Reading a minibinder's interface with an AraC effector-binding domain

The surface this binder covers is a patch of nonpolar and aromatic side chains on helices and strands, bordered by loops that carry several acidic residues. It belongs to an AraC effector-binding domain-containing protein from Bacteroidales.

Target sequence: MGKISEIMLLKQPEHAALVVEVQTDMQGMPKAIGENFVAIDTLFKEQNEITTDIPFVEYPEFENLNEQNIRMIIGLKSSEKLQGKGNIRSIIVPERKILYCLHRGNYNELAALYNEMMGWIKANGYQGTGTSIEYYYTGPDVPEEEQVTRVEMPLK

Starting minibinder, 91 residues: MTIKSLKKILESFLEIAIGYSEKDADDVVSDLVKEAQEEAKSTDDKSKDAIIALISKFGRYFGKLAREPGGLTRVQKATVPILVIILMKLV

Predicted complex (target, then binder):
């Protein structure tokens, strides 16, 4: 499978989120992923709020990921700016340009989409910020060939 | 990344994020390693084909668990694709 949308240039509106910034290595990754989404979700519940979109992970230095230095921002969007707690930050993301695409298929096929989107950016005279953001519409209960992932790449 | 280091990561995820015992995590991941190495026709600890196969098989393993009512929460279901995708990026 592959792209199930066009690669689109969009103006993403301002929005709010609760996020946790993680800097870890491969050994710390299971804990970082497993605990932080639960902590953020709990904080939504404590404030009697619900998330406005599906879970996301942002990679601020996408091209520089390696086994010794994994940097990511784990988050859930909110309808308004909420209160943070401890290492959970409440942020506002200003309006920005993004490159957007939806993908259906196995997770190992996402690299081809990334290459195509990066090629689109260069061919159309844009410059990426180095950030990639993934939204996971489906979980492991859906067959891998039917997994749906939204990819966003902010532009300068 | 090696099969040996990946095995430890996957066991740790089962223990920490899912709540498996050390023995159950080892049993599950050891079987997946064997299947991945057979599929890749390689026992080389650095075989990329075996590493990719192992990551894919680990993701599929949770398909059965996630289909059960009350098995995983919505947020917990998201942790599996995140782990799998990050590991695939690091191969």
């Amino acid at each position: 499978m592959g792209k199930i949308s066009e690669i689109m240039l969009l103006k993403q509106p301002e929005h709010a989120a609760l996020v946790v910034e993680v800097q870890t290595d491969m050994q710390g990754m299971p804990k970082a992923i497993g605990e932080n989404f639960v902590a953020i979700d709990t904080l939504f519940k404590e404030q009697n709020e619900i998330t406005t979109d599906i879970p996301f992970v942002e990679y601020p230095e996408f091209e520089n990921l390696n086994e010794q230095n994994i940097r990511m921002i784990i988050g859930l969007k909110s309808s308004e700016k909420l209160q943070g707690k401890g290492n959970i930050r409440s942020i506002i993301v200003p309006e920005r340009k993004i490159l957007y695409c939806l993908h259906r298929g196995n997770y190992n096929e996402l690299a081809a989409l990334y290459n195509e989107m990066m090629g689109w950016i260069k061919a159309n005279g844009y410059q990426g910020t180095g950030t990639s953001i993934e939204y996971y519409y489906t979980g492991p209960d859906v067959p891998e060939e039917e997994q749906v992932t939204r990819v966003e790449m902010p532009l300068k | 990344m090696t099969i040996k280091s990946l095995k430890k990561i996957l066991e740790s995820f089962l223990e920490i994020a899912i709540g498996y015992s050390e023995k159950d995590a080892d049993d599950v991941v050891s079987d997946l390693v064997k299947e991945a190495q057979e599929e890749a026709k390689s026992t080389d600890d650095k075989s990329k084909d075996a590493i990719i196969a192992l990551i894919s098989k680990f993701g599929r393993y949770f398909g059965k668990l996630a289909r059960e009512p009350g098995g995983l929460t919505r947020v917990q279901k998201a942790t599996v694709p995140i782990l799998v995708i990050i590991l695939m990026k690091l191969v």

The binder's fourth helix lies across target M29, I33, F37, Y107 and Y136. Its first helix covers the area around target P30, and its third reaches the target loop holding P140, D141 and E144. All structures and outcomes here are computed, so each verdict reflects a modelled interface and no laboratory measurement. Each mutant carries one replacement and is compared with the parent, the best design up to that point.

What happens when F13I trades an aromatic ring in the first helix for a branched chain? Predicted affinity decreases. Both side chains touch target P30, but elsewhere the salt bridge from binder R60 to target E144 disappears amid other shifts. The larger ring may help set how the binder sits.

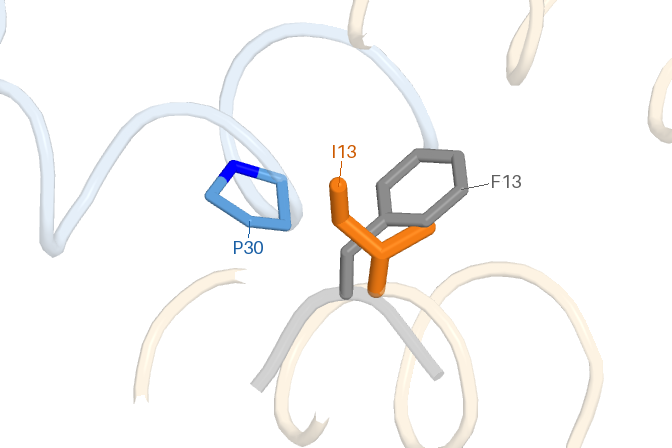
F13I beside target P30, with the old side chain gray, the new one orange and the target blue. Dashes in these pictures mark polar contacts in a single prediction; some don't hold up in repeat predictions, and the text doesn't count them.

Can histidine stand in for lysine in the fourth helix, as in K77H? The mutant ranks worse. Either residue rests against target P140, so the contacts do not explain the drop. Histidine is mostly neutral, and losing a positive charge near an acidic loop is one possible cause.

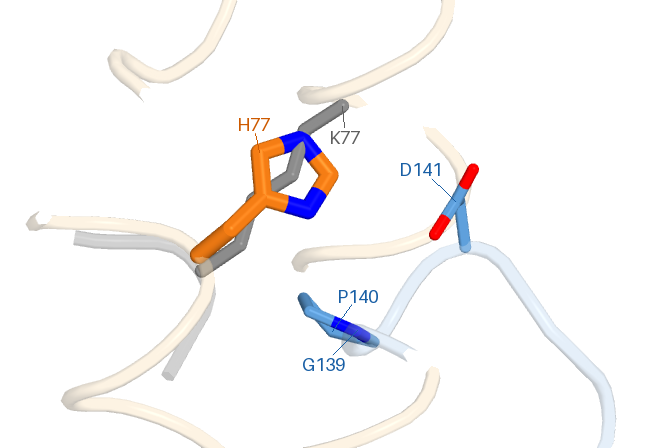
K77H with target G139, P140 and D141.

How does L90N, a polar replacement at the end of the fourth helix, fare? It is predicted to be very harmful. The leucine nestles against target M26, N66 and E67, whereas the mutant cannot be placed reliably on the target. Asparagine probably makes a poor substitute for the nonpolar surface that meets the methionine.

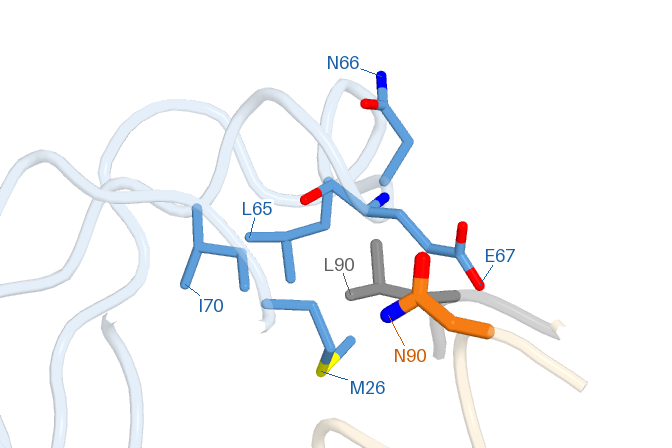
L90N among target M26, L65, N66, E67 and I70.

Does it matter which positive side chain the third helix offers, as R67K asks? Predicted affinity hardly moves, and the parent stays. Arginine touches target D141 and hydrogen-bonds to its backbone; lysine keeps the contact without the bond. That bond seems dispensable, at least while the charge remains.

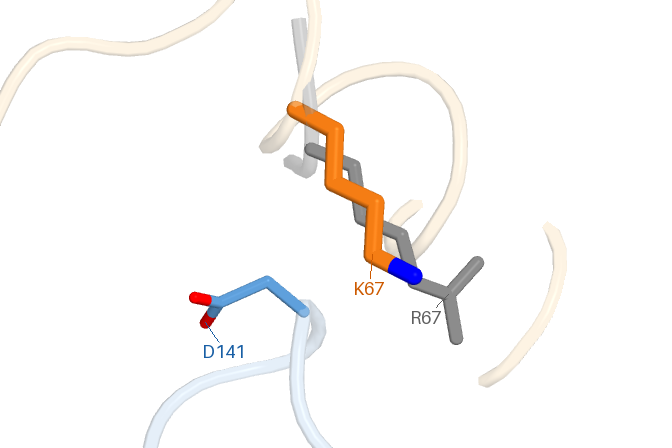
R67K next to target D141.

What does P81G do by removing a proline ring from the fourth helix? The ranking is about the same. Proline lies against target Y107 and Y136, while glycine only grazes target P140, and a few other contacts along the helix vanish. The ring's packing appears to be nonessential, though glycine earns no place in the parent.

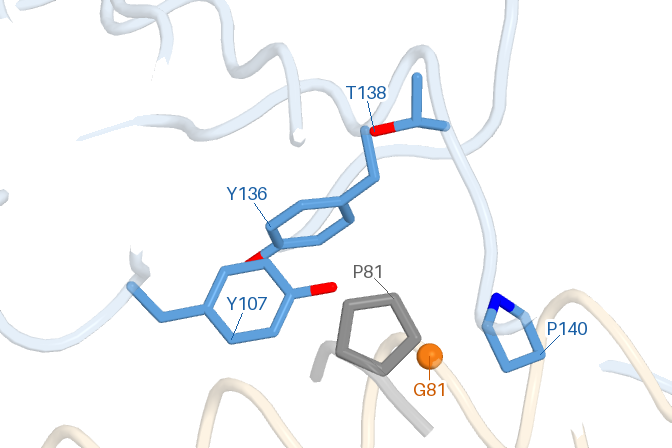
P81G with target Y107, Y136, T138 and P140.

And if I9M puts a longer, more flexible side chain in the first helix? The replacement is predicted to be harmless, without any benefit. Methionine meets target M26, Q27 and P30 just as isoleucine does, suggesting that either nonpolar shape will serve. An added backbone hydrogen bond between binder S5 and target Q27 brings no evident gain.

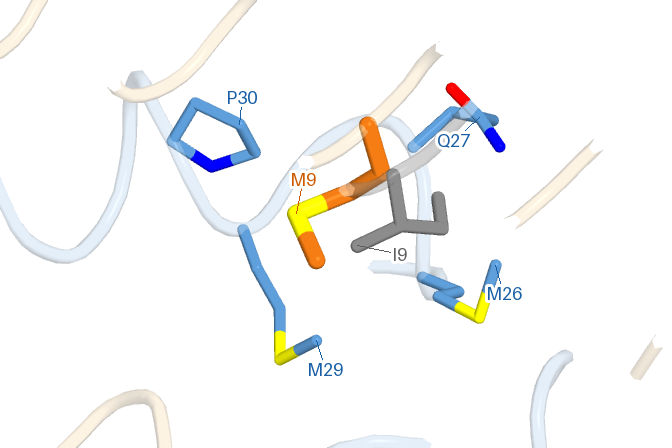
I9M near target M26, Q27, M29 and P30.

What comes of adding a charge early in the fourth helix with V75R? The mutant ranks level with the parent and is set aside. Valine contacts target F37 and D41. Arginine forms no salt bridge with that aspartate, instead leaning on target V38 near the like charge of target K45. Farther along, binder K89 gains a hydrogen bond to target Y114 while other contacts are lost, so the effects may cancel.

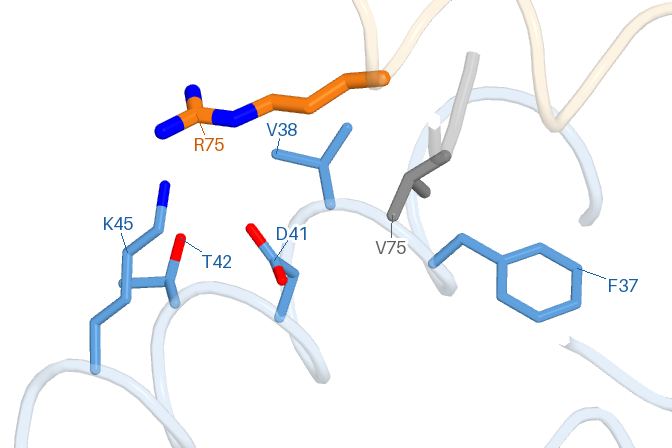
V75R with target F37, V38, D41, T42 and K45.

How is I86E, an acidic replacement later in that helix, received? Predicted affinity falls. Isoleucine sits among target M29, Y59 and M72, and the glutamate mutant has no dependable modelled position. The likely problem is the cost of taking a charge out of water and into nonpolar surroundings.

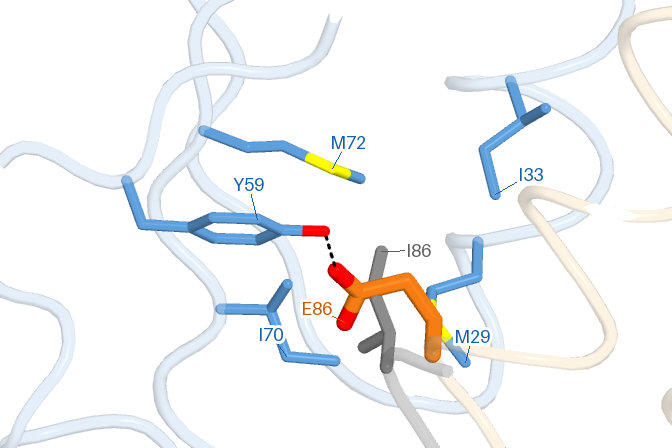
I86E among target M29, I33, Y59, I70 and M72.

What follows when F62M swaps a rigid ring in the third helix for a flexible chain? Predicted affinity increases greatly, and this mutant becomes the parent. Phenylalanine presses on target P140, which methionine only brushes. Elsewhere, binder R74 gains a salt bridge to target D41, although it also nears target K45, and binder K89 hydrogen-bonds to target Y114. Less bulk against the loop may let the fourth helix settle more favorably.

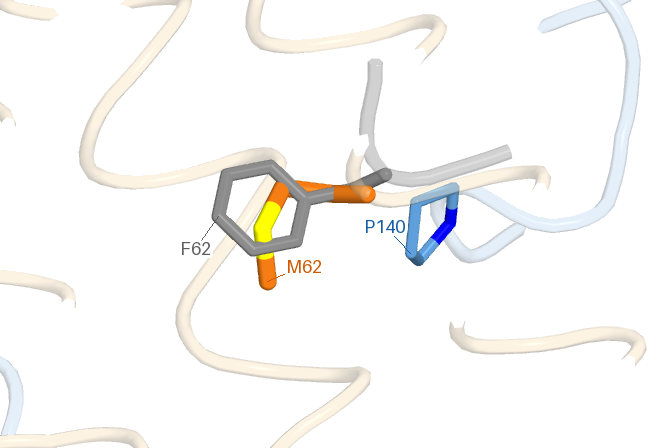
F62M beside target P140.

With F62M carried forward, what does M1H do at the binder's amino terminus? It ranks worse. Methionine touches target M26 and makes a backbone hydrogen bond to target E67. Histidine keeps that bond and adds another to E67, but leaves M26. Binder I9 and I86 also lose touch with target Q27 and M72, respectively, so wider shifts may outweigh the extra bond.

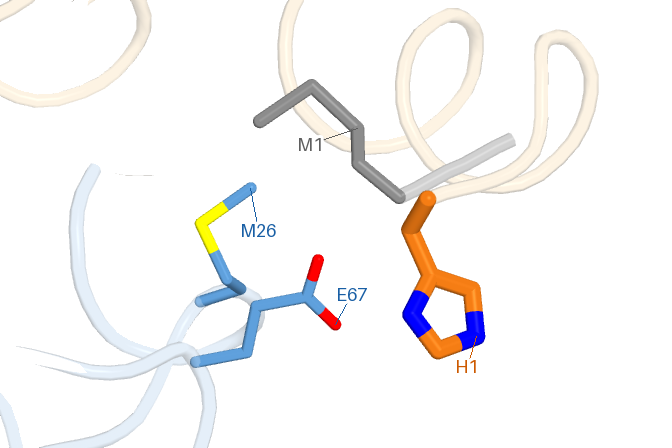
M1H with target M26 and E67.

Would a nonpolar side chain suit binder position 77, as in K77I? This replacement is predicted to be harmful. In this parent, lysine only skims target P140, and isoleucine makes similarly faint contact with target G139 and P140. The salt bridge from binder R74 to target D41 is lost. Since histidine also ranks below lysine, the charge may matter more here than direct packing.

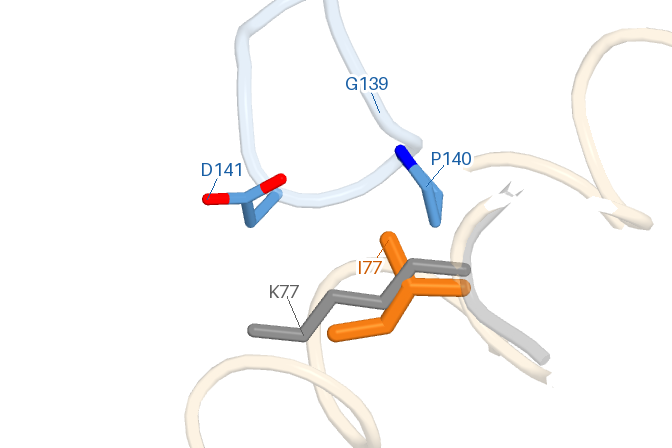
K77I near target G139, P140 and D141.

What about I85S, which puts a small polar residue on the fourth helix's contact face? It is predicted to be helpful and joins F62M in the new parent. Isoleucine touches target Y107, L110 and Y136. Serine gives up the leucine, keeps both tyrosines and hydrogen-bonds to target E134, while binder S56 gains a hydrogen bond to target E144. The hydroxyl plausibly suits this spot because it partners a carboxylate among otherwise nonpolar and aromatic neighbors.

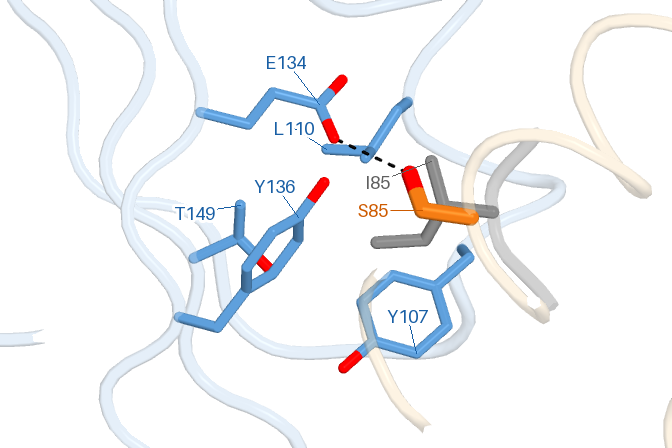
I85S with target Y107, L110, E134, Y136 and T149.

Does shortening a first-helix side chain through I9V make a difference? Predicted affinity is essentially unchanged, so isoleucine stays. Valine keeps the contacts with target M26 and P30 and adds target Q27. Taken with the methionine mutant, this suggests a position that tolerates several nonpolar sizes.

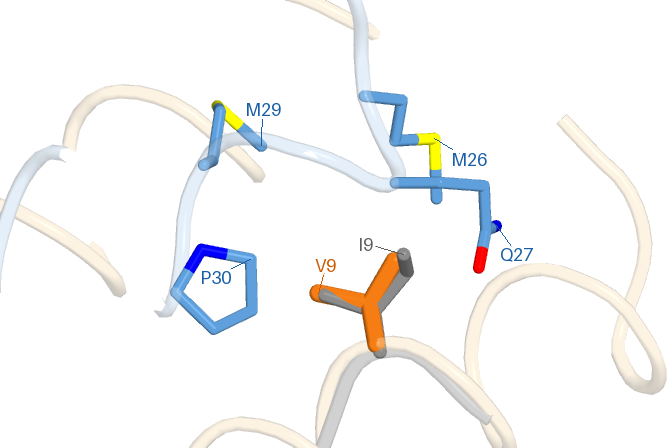
I9V beside target M26, Q27, M29 and P30.

How does an amide compare with a hydroxyl in the third helix, in S56N? The two rank about equally, and serine is retained. Serine hydrogen-bonds to target E144, whereas asparagine touches that residue and bonds to target N106. One polar contact apparently substitutes for the other.

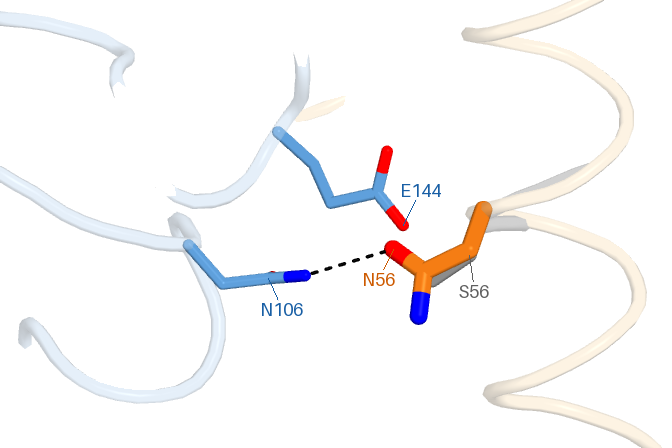
S56N with target N106 and E144.

What if M1A trims the binder's terminal side chain to a methyl group? The predicted effect is neutral, leaving the parent in place. Alanine loses the contact with target M26 but preserves the backbone hydrogen bond to target E67. Losing M26 alone is therefore unlikely to explain the histidine result, although the two mutants have different parents.

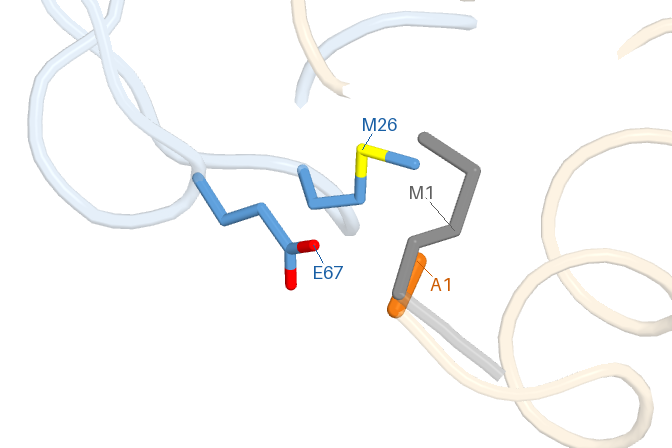
M1A near target M26 and E67.

The best design overall carries F62M and I85S and ranks far better than the start.

Final sequence: MTIKSLKKILESFLEIAIGYSEKDADDVVSDLVKEAQEEAKSTDDKSKDAIIALISKFGRYMGKLAREPGGLTRVQKATVPILVSILMKLV

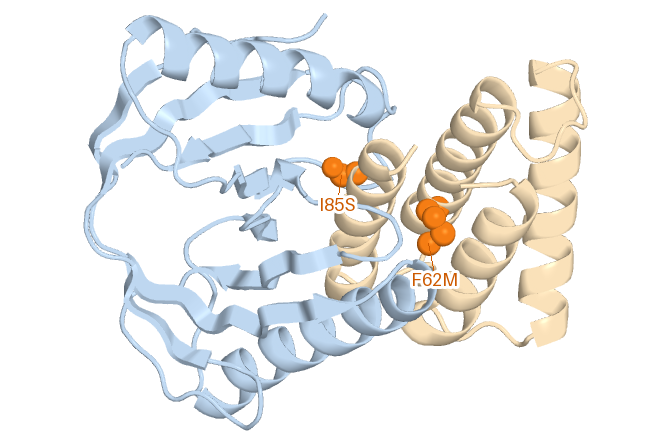
The whole final complex, with the target pale blue, the binder pale orange and the side chains changed by F62M and I85S as orange spheres.

For this target, the predictions favor a largely nonpolar fourth helix, with binder I82 against target I33, F37, V57 and Y136, binder I86 against target M29 and Y59, and binder L90 against target M26. They also favor polar partners along that helix: a small hydroxyl at binder position 85 for target E134, with binder R74 and K89 modelled in salt bridges to target D41 and E134. Around this core, the preferred binder residues are phenylalanine at 13, flexible methionine at 62 and lysine at 77.

Binder positions 9, 56, 67, 75 and 81 accept the alternatives tried, and position 1 accepts alanine. The choices predicted to be harmful are asparagine at 90 above all, along with glutamate at 86, isoleucine at 13, histidine at 1, and histidine or isoleucine at 77.